# Reading an Interface: A Binder for an SMI1/KNR4 Family Protein

Our target is an SMI1/KNR4 family protein from Amycolatopsis, possibly one domain of it. Our binder is a 65-residue minibinder with two helices and two strands.

Target sequence: MTVPNAGAAERIREIFATAVSDGLRADSVRGASDGEIDAWATGQGSRTVPEAVREVFRLLGNDHGLWLAGSSLGVHAVGRDAKNHLLATLPALDDPLADPEGALVLVEHQSYTFHVVDGAEIELPDPPVWLITEGEEAAKQWDSVSFWFRTITPDIARYRERLEVMRELGRRRIPDWAQYIEPR

Starting design: MKKKKFEKKVRKNAKRIKKRKGLKKDINLSKDDIDFLYFQYERGWLVEYYDPENNLSIFFILKKV

Backbone model:
Amino acid sequence: MTVPNAGAAERIREIFATAVSDGLRADSVRGASDGEIDAWATGQGSRTVPEAVREVFRLLGNDHGLWLAGSSLGVHAVGRDAKNHLLATLPALDDPLADPEGALVLVEHQSYTFHVVDGAEIELPDPPVWLITEGEEAAKQWDSVSFWFRTITPDIARYRERLEVMRELGRRRIPDWAQYIEPR
Amino acid sequence: MKKKKFEKKVRKNAKRIKKRKGLKKDINLSKDDIDFLYFQYERGWLVEYYDPENNLSIFFILKKV
Repeated sequence: MTVPNAGAAERIREIFATAVSDGLRADSVRGASDGEIDAWATGQGSRTVPEAVREVFRLLGNDHGLWLAGSSLGVHAVGRDAKNHLLATLPALDDPLADPEGALVLVEHQSYTFHVVDGAEIELPDPPVWLITEGEEAAKQWDSVSFWFRTITPDIARYRERLEVMRELGRRRIPDWAQYIEPR
Repeated sequence: MKKKKFEKKVRKNAKRIKKRKGLKKDINLSKDDIDFLYFQYERGWLVEYYDPENNLSIFFILKKV
């Protein structure tokens, strides 16, 4: 019997709401349905979806907008192929995961960096997240999915400052991600 | 991380990205490009290179301590 972890899901919703309050366009992301999330996890061979992971994907699982620009995140972007890339990367690293076959890949950056929940920890409501980098390391980098989510959440004020600095330097190209931020 | 190590990592990752995305054209990073990427890194920004040859933005994910 799994008791809902209202604390982690609530923290994740509050982190998201703060980003929107700070100027992230709410329509720059699109959530995934529970059915899509379940199919995504099953496609990777994971037994279940931790409640904290489910909440993140309910918010942005179909389109992650500014979150981790340039990485693949989402129920369609990170599937069996990403899992196979992870599994191919692991033998060269020292003993990183207890259950790689059951692991759930949350993020893949161009097949060399992965954010992963170990299959041995999949039943926890808010499990640790591993950072795995091809040819370098595997580390339990974040103590929980909710902490991971806080860490990867864009700092809107810093992105606005970045746009201003780019303009001051005479850099004329407006980055594609600027569309995700409300105008001042 | 010091700039020389940063440059080495970025050039290595650019080769990985070209291969994985199947890009026909090399991702050619001049010294000026490296300087600006390092400027971004020092400010804690997500490091972004716009590659005009392939008309796409390339993001370098570099471990922060």

How does the starting design sit? Helix 1 runs past the target's Q110, S111 and Y112, with K9 and R16 pairing with the acids E136 and E134. Helix 2 sets F36 and F39 against M166, V165, L169 and R171. On strand 1, E48 meets R162 and W177, and Y50 lies against R173. On strand 2, F59 covers A69, G70 and W177.

The structures here are computed, and so is every verdict on binding, which rests on a structure prediction model's scoring of the interface; nothing is measured. Each mutant is compared with the template, the best design so far.

## E48Q/Y50F

Problem: Is it true that E48Q/Y50F would leave binding to the target unaffected?

Solution: No, binding is predicted to drop sharply, and the template stays. Before replacement, strand 1's E48 forms a salt bridge with target R162 and a hydrogen bond with W177, while Y50 lies against R173. Afterwards the model settles on no reliable pose, so the new contacts can't be read. Glutamine is polar but uncharged, so losing the charge opposite R162 may contribute. The two replacements aren't separated.

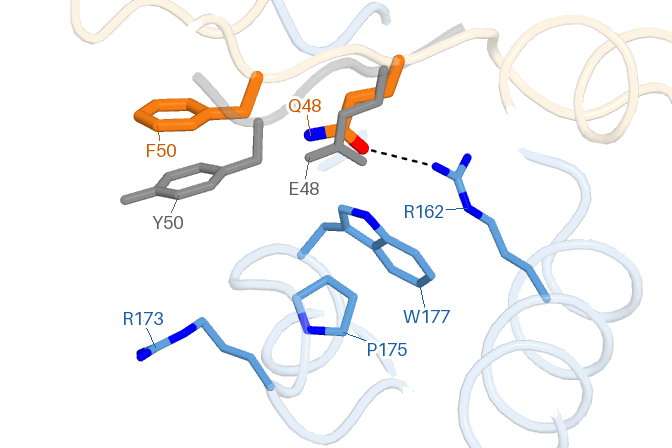
Close-up of E48Q/Y50F, with old side chains in gray, new ones in orange, and target residues R162, R173, P175 and W177 in blue. In every panel, a dashed line is a polar contact in that particular model; the text goes by what most predictions agree on, which may be fewer bonds.

## K21Y/E48N

Problem: Is this binder a worse binder after K21Y/E48N than the template is?

Solution: Yes, it is predicted to bind much worse, and the template stays. K21, near the end of helix 1, has only a marginal contact with target Q110. E48 holds R162 and W177. No dependable pose emerges for the mutant. Asparagine, like glutamine, is neutral, so a missing negative charge beside R162 is again a plausible reason, though K21Y changes too.

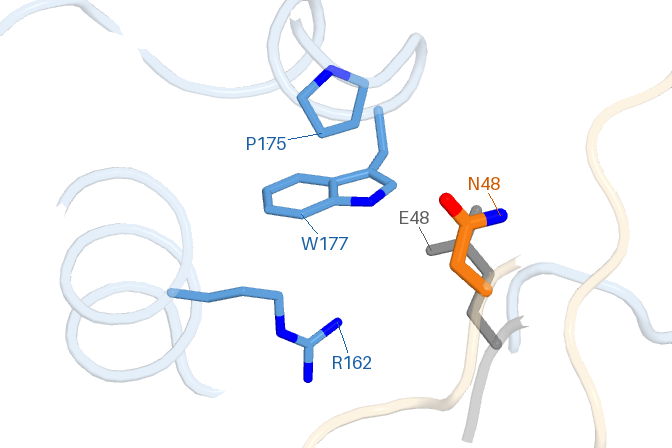
Close-up of E48N, with target residues R162, P175 and W177.

## R43K/F59I

Problem: Could you kindly advise me whether R43K/F59I weakens or strengthens the grip of this binder on the target?

Solution: It weakens it, by a large predicted margin, and the template stays. On helix 2, R43 pairs with target E161, and its backbone hydrogen-bonds to R158. On strand 2, F59 rests against A69, G70 and W177. The mutant's pose is too uncertain to show what replaces these contacts. Lysine keeps the positive charge, whereas isoleucine gives up an aromatic ring, so the loss at 59 may matter more. That remains a guess.

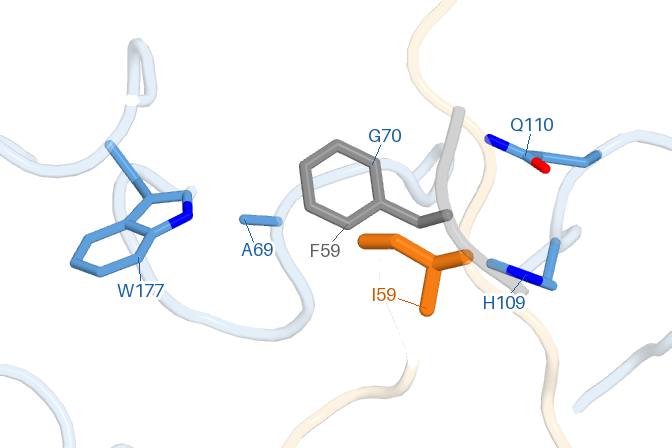
Close-up of F59I, with target residues A69, G70, H109, Q110 and W177.

## R43M/E48W

Problem: Statement: R43M/E48W would impair recognition of the target. True?

Solution: True, recognition is predicted to be impaired, and the template stays. R43 starts out paired with target E161, and E48 with R162. Both replacements remove a charge, and the model finds no trustworthy pose afterwards. Tryptophan brings bulk to position 48 but no negative charge for R162, which may be part of the trouble.

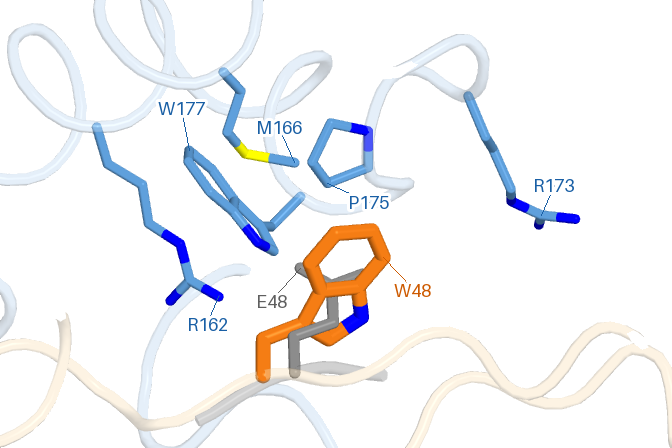
Close-up of E48W, with target residues R162, M166, R173, P175 and W177.

## N13Y/R20Q

Problem: Is it true that N13Y/R20Q would leave binding to the target unaffected?

Solution: No, binding is predicted to rise, and this mutant becomes the template. Both positions are on helix 1. Residue 13 lies against target Y112 before and after, now with an aromatic ring. Residue 20 stays against Q110 and S111, and Q20 adds a hydrogen bond to S111. R16 loses its contact with Y112 but keeps its salt bridge to E134. A neutral amide may suit the polar Q110 and S111 well, though the pair shares the credit.

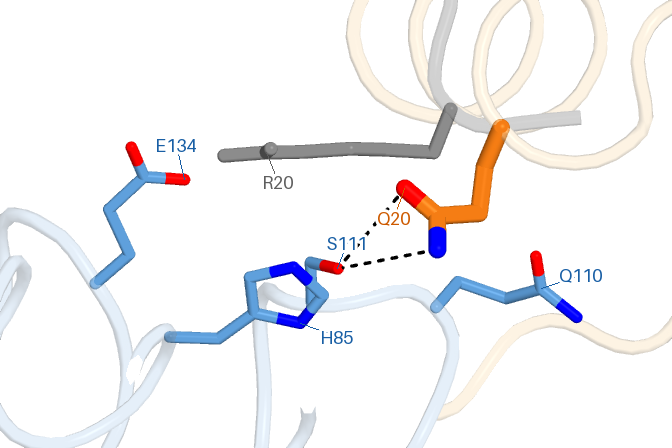
Close-up of R20Q, with target residues H85, Q110, S111 and E134.

## E48Q/K63Q

Problem: Is this binder a worse binder after E48Q/K63Q than the template is?

Solution: Yes, it is predicted to bind far worse, and the template stays. E48 still holds target R162 and W177 in the template, while K63, in a loop, has only slight contact with E136 and E137. The mutant yields no pose worth reading. Since K63 has little to lose, the neutralized charge at 48 is the likelier cause, but the two aren't tested apart.

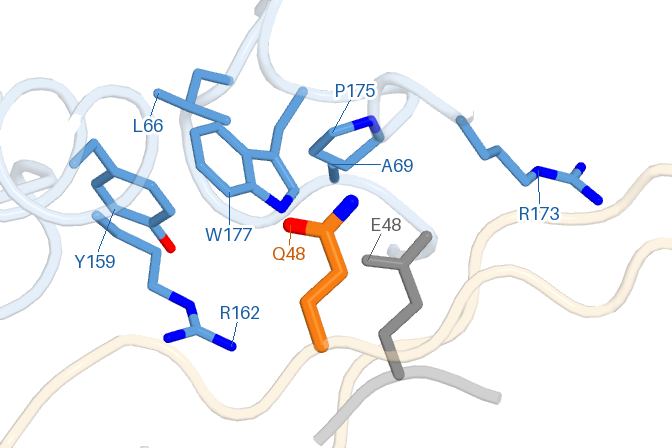
Close-up of E48Q, with target residues including A69, Y159, R162, R173 and W177.

## Q20N/Y50W

Problem: Could you kindly advise me whether Q20N/Y50W weakens or strengthens the grip of this binder on the target?

Solution: It strengthens it, the model predicts, and this mutant becomes the template. On helix 1, N20 hydrogen-bonds to the side chains of target Q110 and S111 and also to Q110's backbone. On strand 1, W50 lies against R173, as Y50 did. Elsewhere, I61 gains contact with Y112. The added hydrogen bonding at 20 and the larger aromatic surface at 50 are both reasonable explanations, and nothing here separates them.

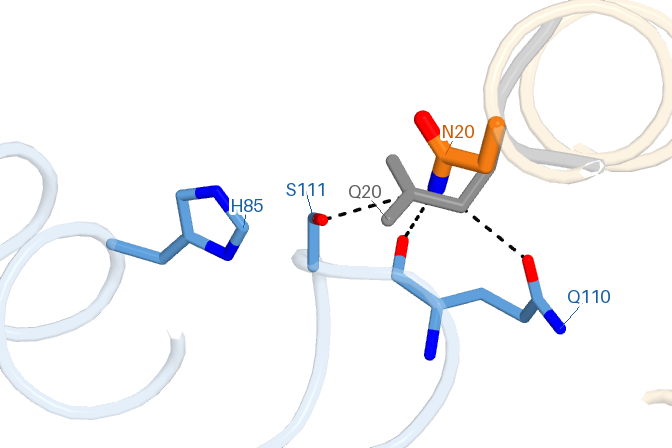
Close-up of Q20N, with target residues H85, Q110 and S111.

## R16H/I61M

Problem: Statement: R16H/I61M would impair recognition of the target. True?

Solution: True, recognition is predicted to be badly impaired, and the template stays. On helix 1, R16's salt bridge to target E134 disappears, and H16 lies against Y112 instead. In its loop, M61 keeps H109 and a backbone hydrogen bond to Y112 but no longer touches T113. K12 and Y13 gain contacts with E136, yet the prediction still falls. Losing the firm positive charge opposite E134 may explain part of it.

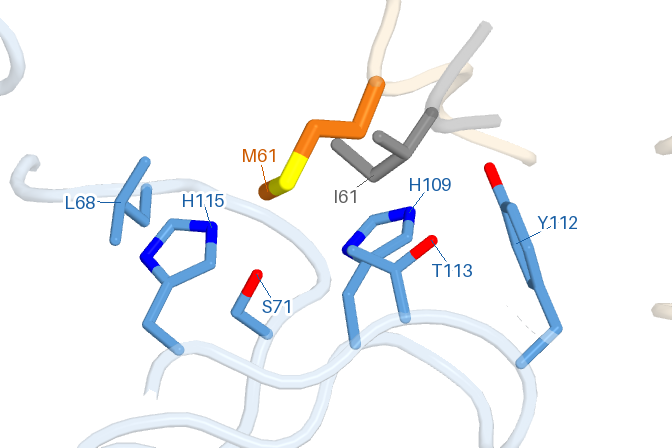
Close-up of I61M, with target residues L68, S71, H109, Y112, T113 and H115.

## I17L/N20R

Problem: Is it true that I17L/N20R would leave binding to the target unaffected?

Solution: No, binding is predicted to drop, and the template stays. Both positions are on helix 1. L17 rests against target Q110 just as I17 did. R20 keeps hydrogen bonds to S111 and to Q110's backbone, but loses the one to Q110's side chain. On helix 2, F36 loses M166. These contacts only partly explain the fall; a charged side chain may simply suit this polar patch less than a neutral amide.

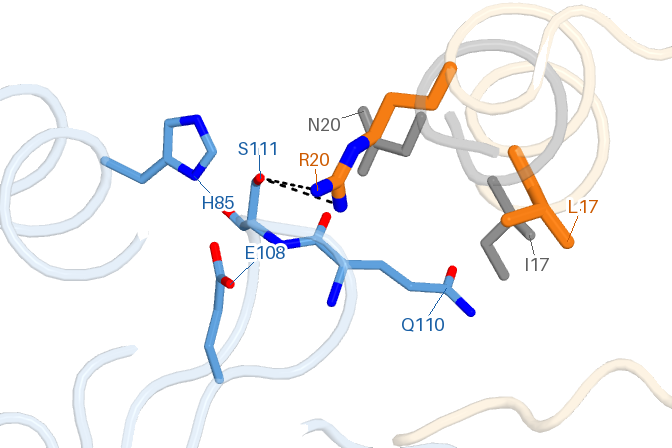
Close-up of I17L/N20R, with target residues H85, E108, Q110 and S111.

## K21Y/W50M

Problem: Is this binder a worse binder after K21Y/W50M than the template is?

Solution: No, it is predicted to bind about the same, and the template stays. On helix 1, Y21 gains a hydrogen bond to target Q110. On strand 1, M50 still lies against R173, reaches P175 and adds a backbone hydrogen bond to R173. F36 loses M166. Methionine is also sizeable and nonpolar, so it may stand in for tryptophan here.

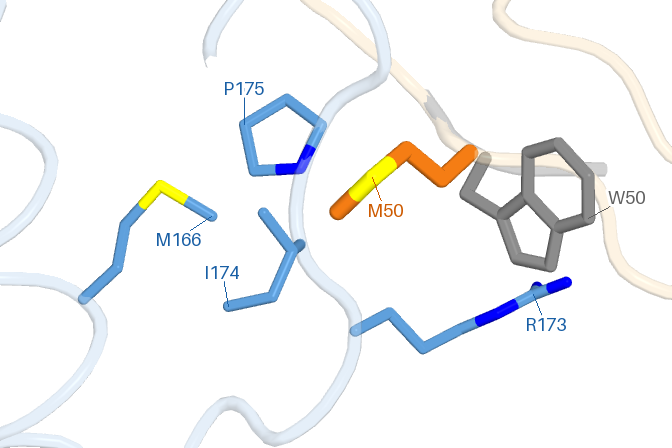
Close-up of W50M, with target residues M166, R173, I174 and P175.

## F39H/I61Q

Problem: Could you kindly advise me whether F39H/I61Q weakens or strengthens the grip of this binder on the target?

Solution: It weakens it greatly, by prediction, and the template stays. On helix 2, F39 lies against target V165 and L169; H39 holds no lasting contact. In the loop, Q61 gains a hydrogen bond to S71 and keeps H109, but loses T113. F36 picks up L169, without rescuing the prediction. Histidine is more polar than phenylalanine, a likely poor match for the greasy V165 and L169.

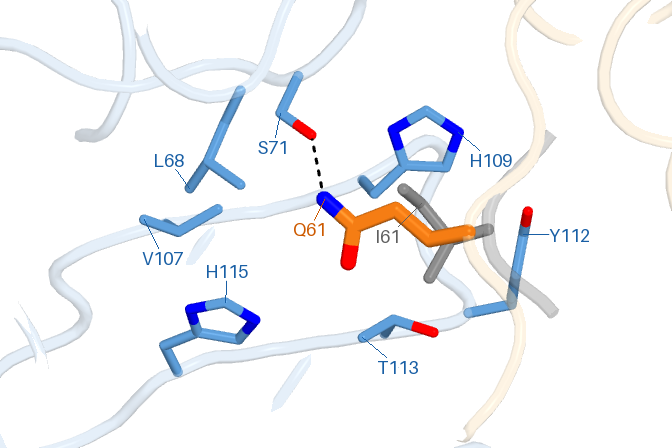
Close-up of I61Q, with target residues including S71, H109, Y112 and T113.

## R16L/E48S

Problem: Statement: R16L/E48S would impair recognition of the target. True?

Solution: True, recognition is predicted to be severely impaired, and the template stays. R16 on helix 1 pairs with target E134, and E48 on strand 1 pairs with R162. Leucine and serine carry no charge, so neither salt bridge can form. That is the plainest inference, although the mutant has no reliable pose to confirm it.

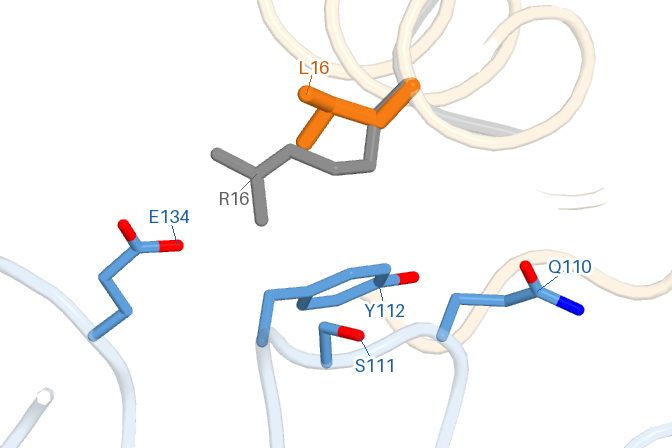
Close-up of R16L, laid onto the earlier design's pose, with target residues Q110, S111, Y112 and E134.

## K9E/R16K

Problem: Is it true that K9E/R16K would leave binding to the target unaffected?

Solution: Yes, binding is predicted to be essentially unaffected, and the template stays. Both positions are on helix 1. K9's salt bridge to target E136 gives way to E9, a like charge nearby. K16 keeps the salt bridge to E134 and also touches S111 and Y112. N20 loses its hydrogen bond to Q110's backbone. Keeping a positive charge at 16 may help; the contacts don't explain why reversing the charge at 9 costs so little.

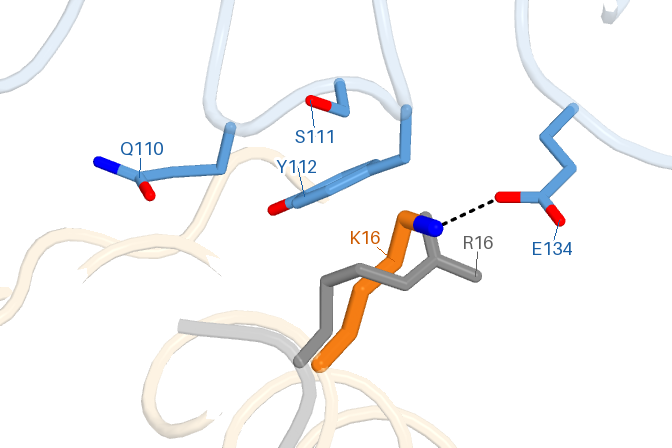
Close-up of R16K, with target residues Q110, S111, Y112 and E134.

## Y13F/N20D

Problem: Is this binder a worse binder after Y13F/N20D than the template is?

Solution: Yes, it is predicted to bind far worse, and the template stays. F13 still lies against target Y112. D20, however, loses N20's hydrogen bonds and only grazes Q110 and S111. F36 loses M166, and I61 loses Y112. Aspartate is close to asparagine in size but negatively charged, so the charge at 20 is a plausible culprit.

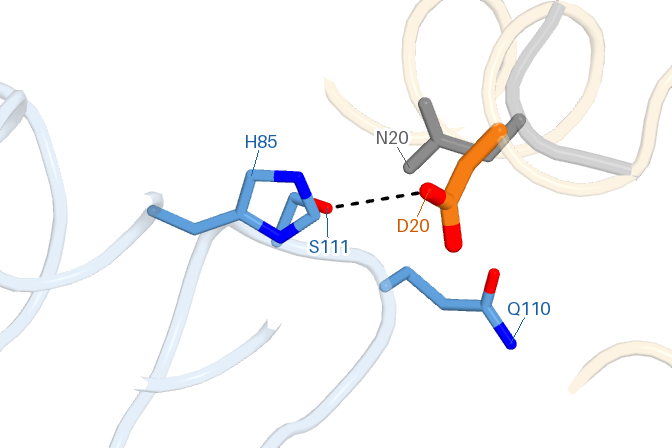
Close-up of N20D, with target residues H85, Q110 and S111.

## K21E/F36W

Problem: Could you kindly advise me whether K21E/F36W weakens or strengthens the grip of this binder on the target?

Solution: Neither; the predicted grip is essentially unchanged, and the template stays. E21 on helix 1 gains a hydrogen bond to target Q110. On helix 2, W36 lies against M166 and R171 exactly as F36 did. One large aromatic side chain seems able to replace another there.

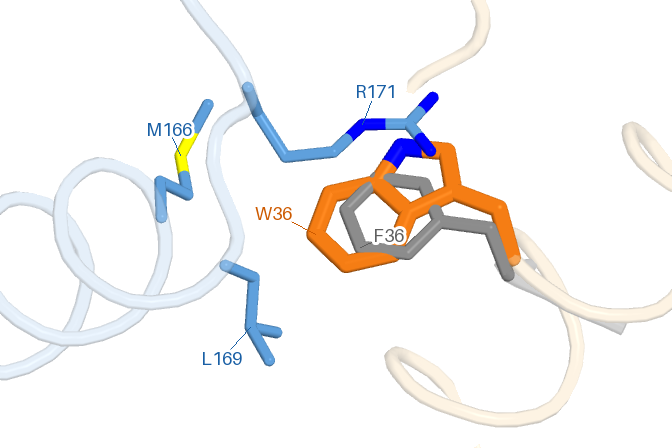
Close-up of F36W, with target residues M166, L169 and R171.

## F60L/I61V

Problem: Statement: F60L/I61V would impair recognition of the target. True?

Solution: True, recognition is predicted to be strongly impaired, and the template stays. In their shared loop, F60 barely meets target H109 and Y112, while I61 touches H109, Y112 and T113 and makes a backbone hydrogen bond to Y112. The mutant gives no dependable pose. Both replacements are smaller nonpolar residues, so lost bulk may matter, but the evidence stops there.

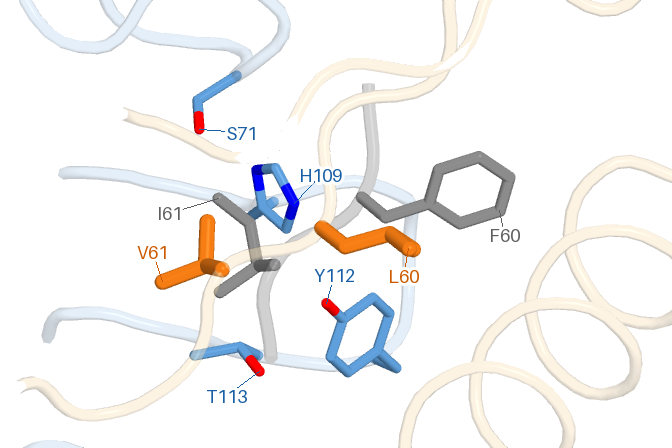
Close-up of F60L/I61V, with target residues S71, H109, Y112 and T113.

## The Design That Remains

The best design is the template set by Q20N/Y50W. It differs from the start by N13Y, R20N and Y50W, and is predicted to bind far better, with a confidently modelled interface.

Final design: MKKKKFEKKVRKYAKRIKKNKGLKKDINLSKDDIDFLYFQYERGWLVEYWDPENNLSIFFILKKV

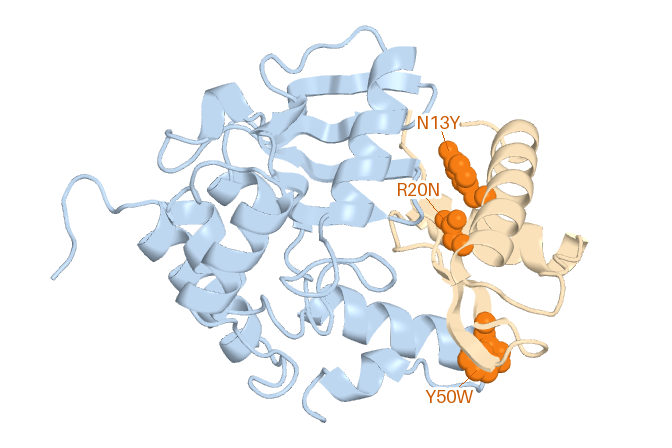
The whole final complex, target in pale blue and binder in pale orange, with the side chains that differ from the start as orange spheres.

## What This Target Wants from a Binder

The predictions favor a negative charge at 48, facing the target's R162 and W177: glutamine, asparagine, serine and tryptophan all fare worse there, though always alongside another replacement. They favor a positive charge at 16 for E134, where lysine seems to serve but histidine and leucine come with large losses.

At 20, beside Q110 and S111, they favor a neutral amide; arginine and aspartate both appear in weaker mutants. At 50, against R173, tryptophan and methionine look comparable. At 36, a large aromatic suffices.

Keep F39, F59 and I61 unless there is good reason to change them: every mutant touching them falls sharply, though never from a single replacement. Tyrosine at 13 accompanies a gain, but its own share is unknown. Positions 9 and 21 look tolerant.

Above all, avoid stripping the charges that face R162 and E134, placing a negative charge at 20, or putting polar side chains against V165 and L169.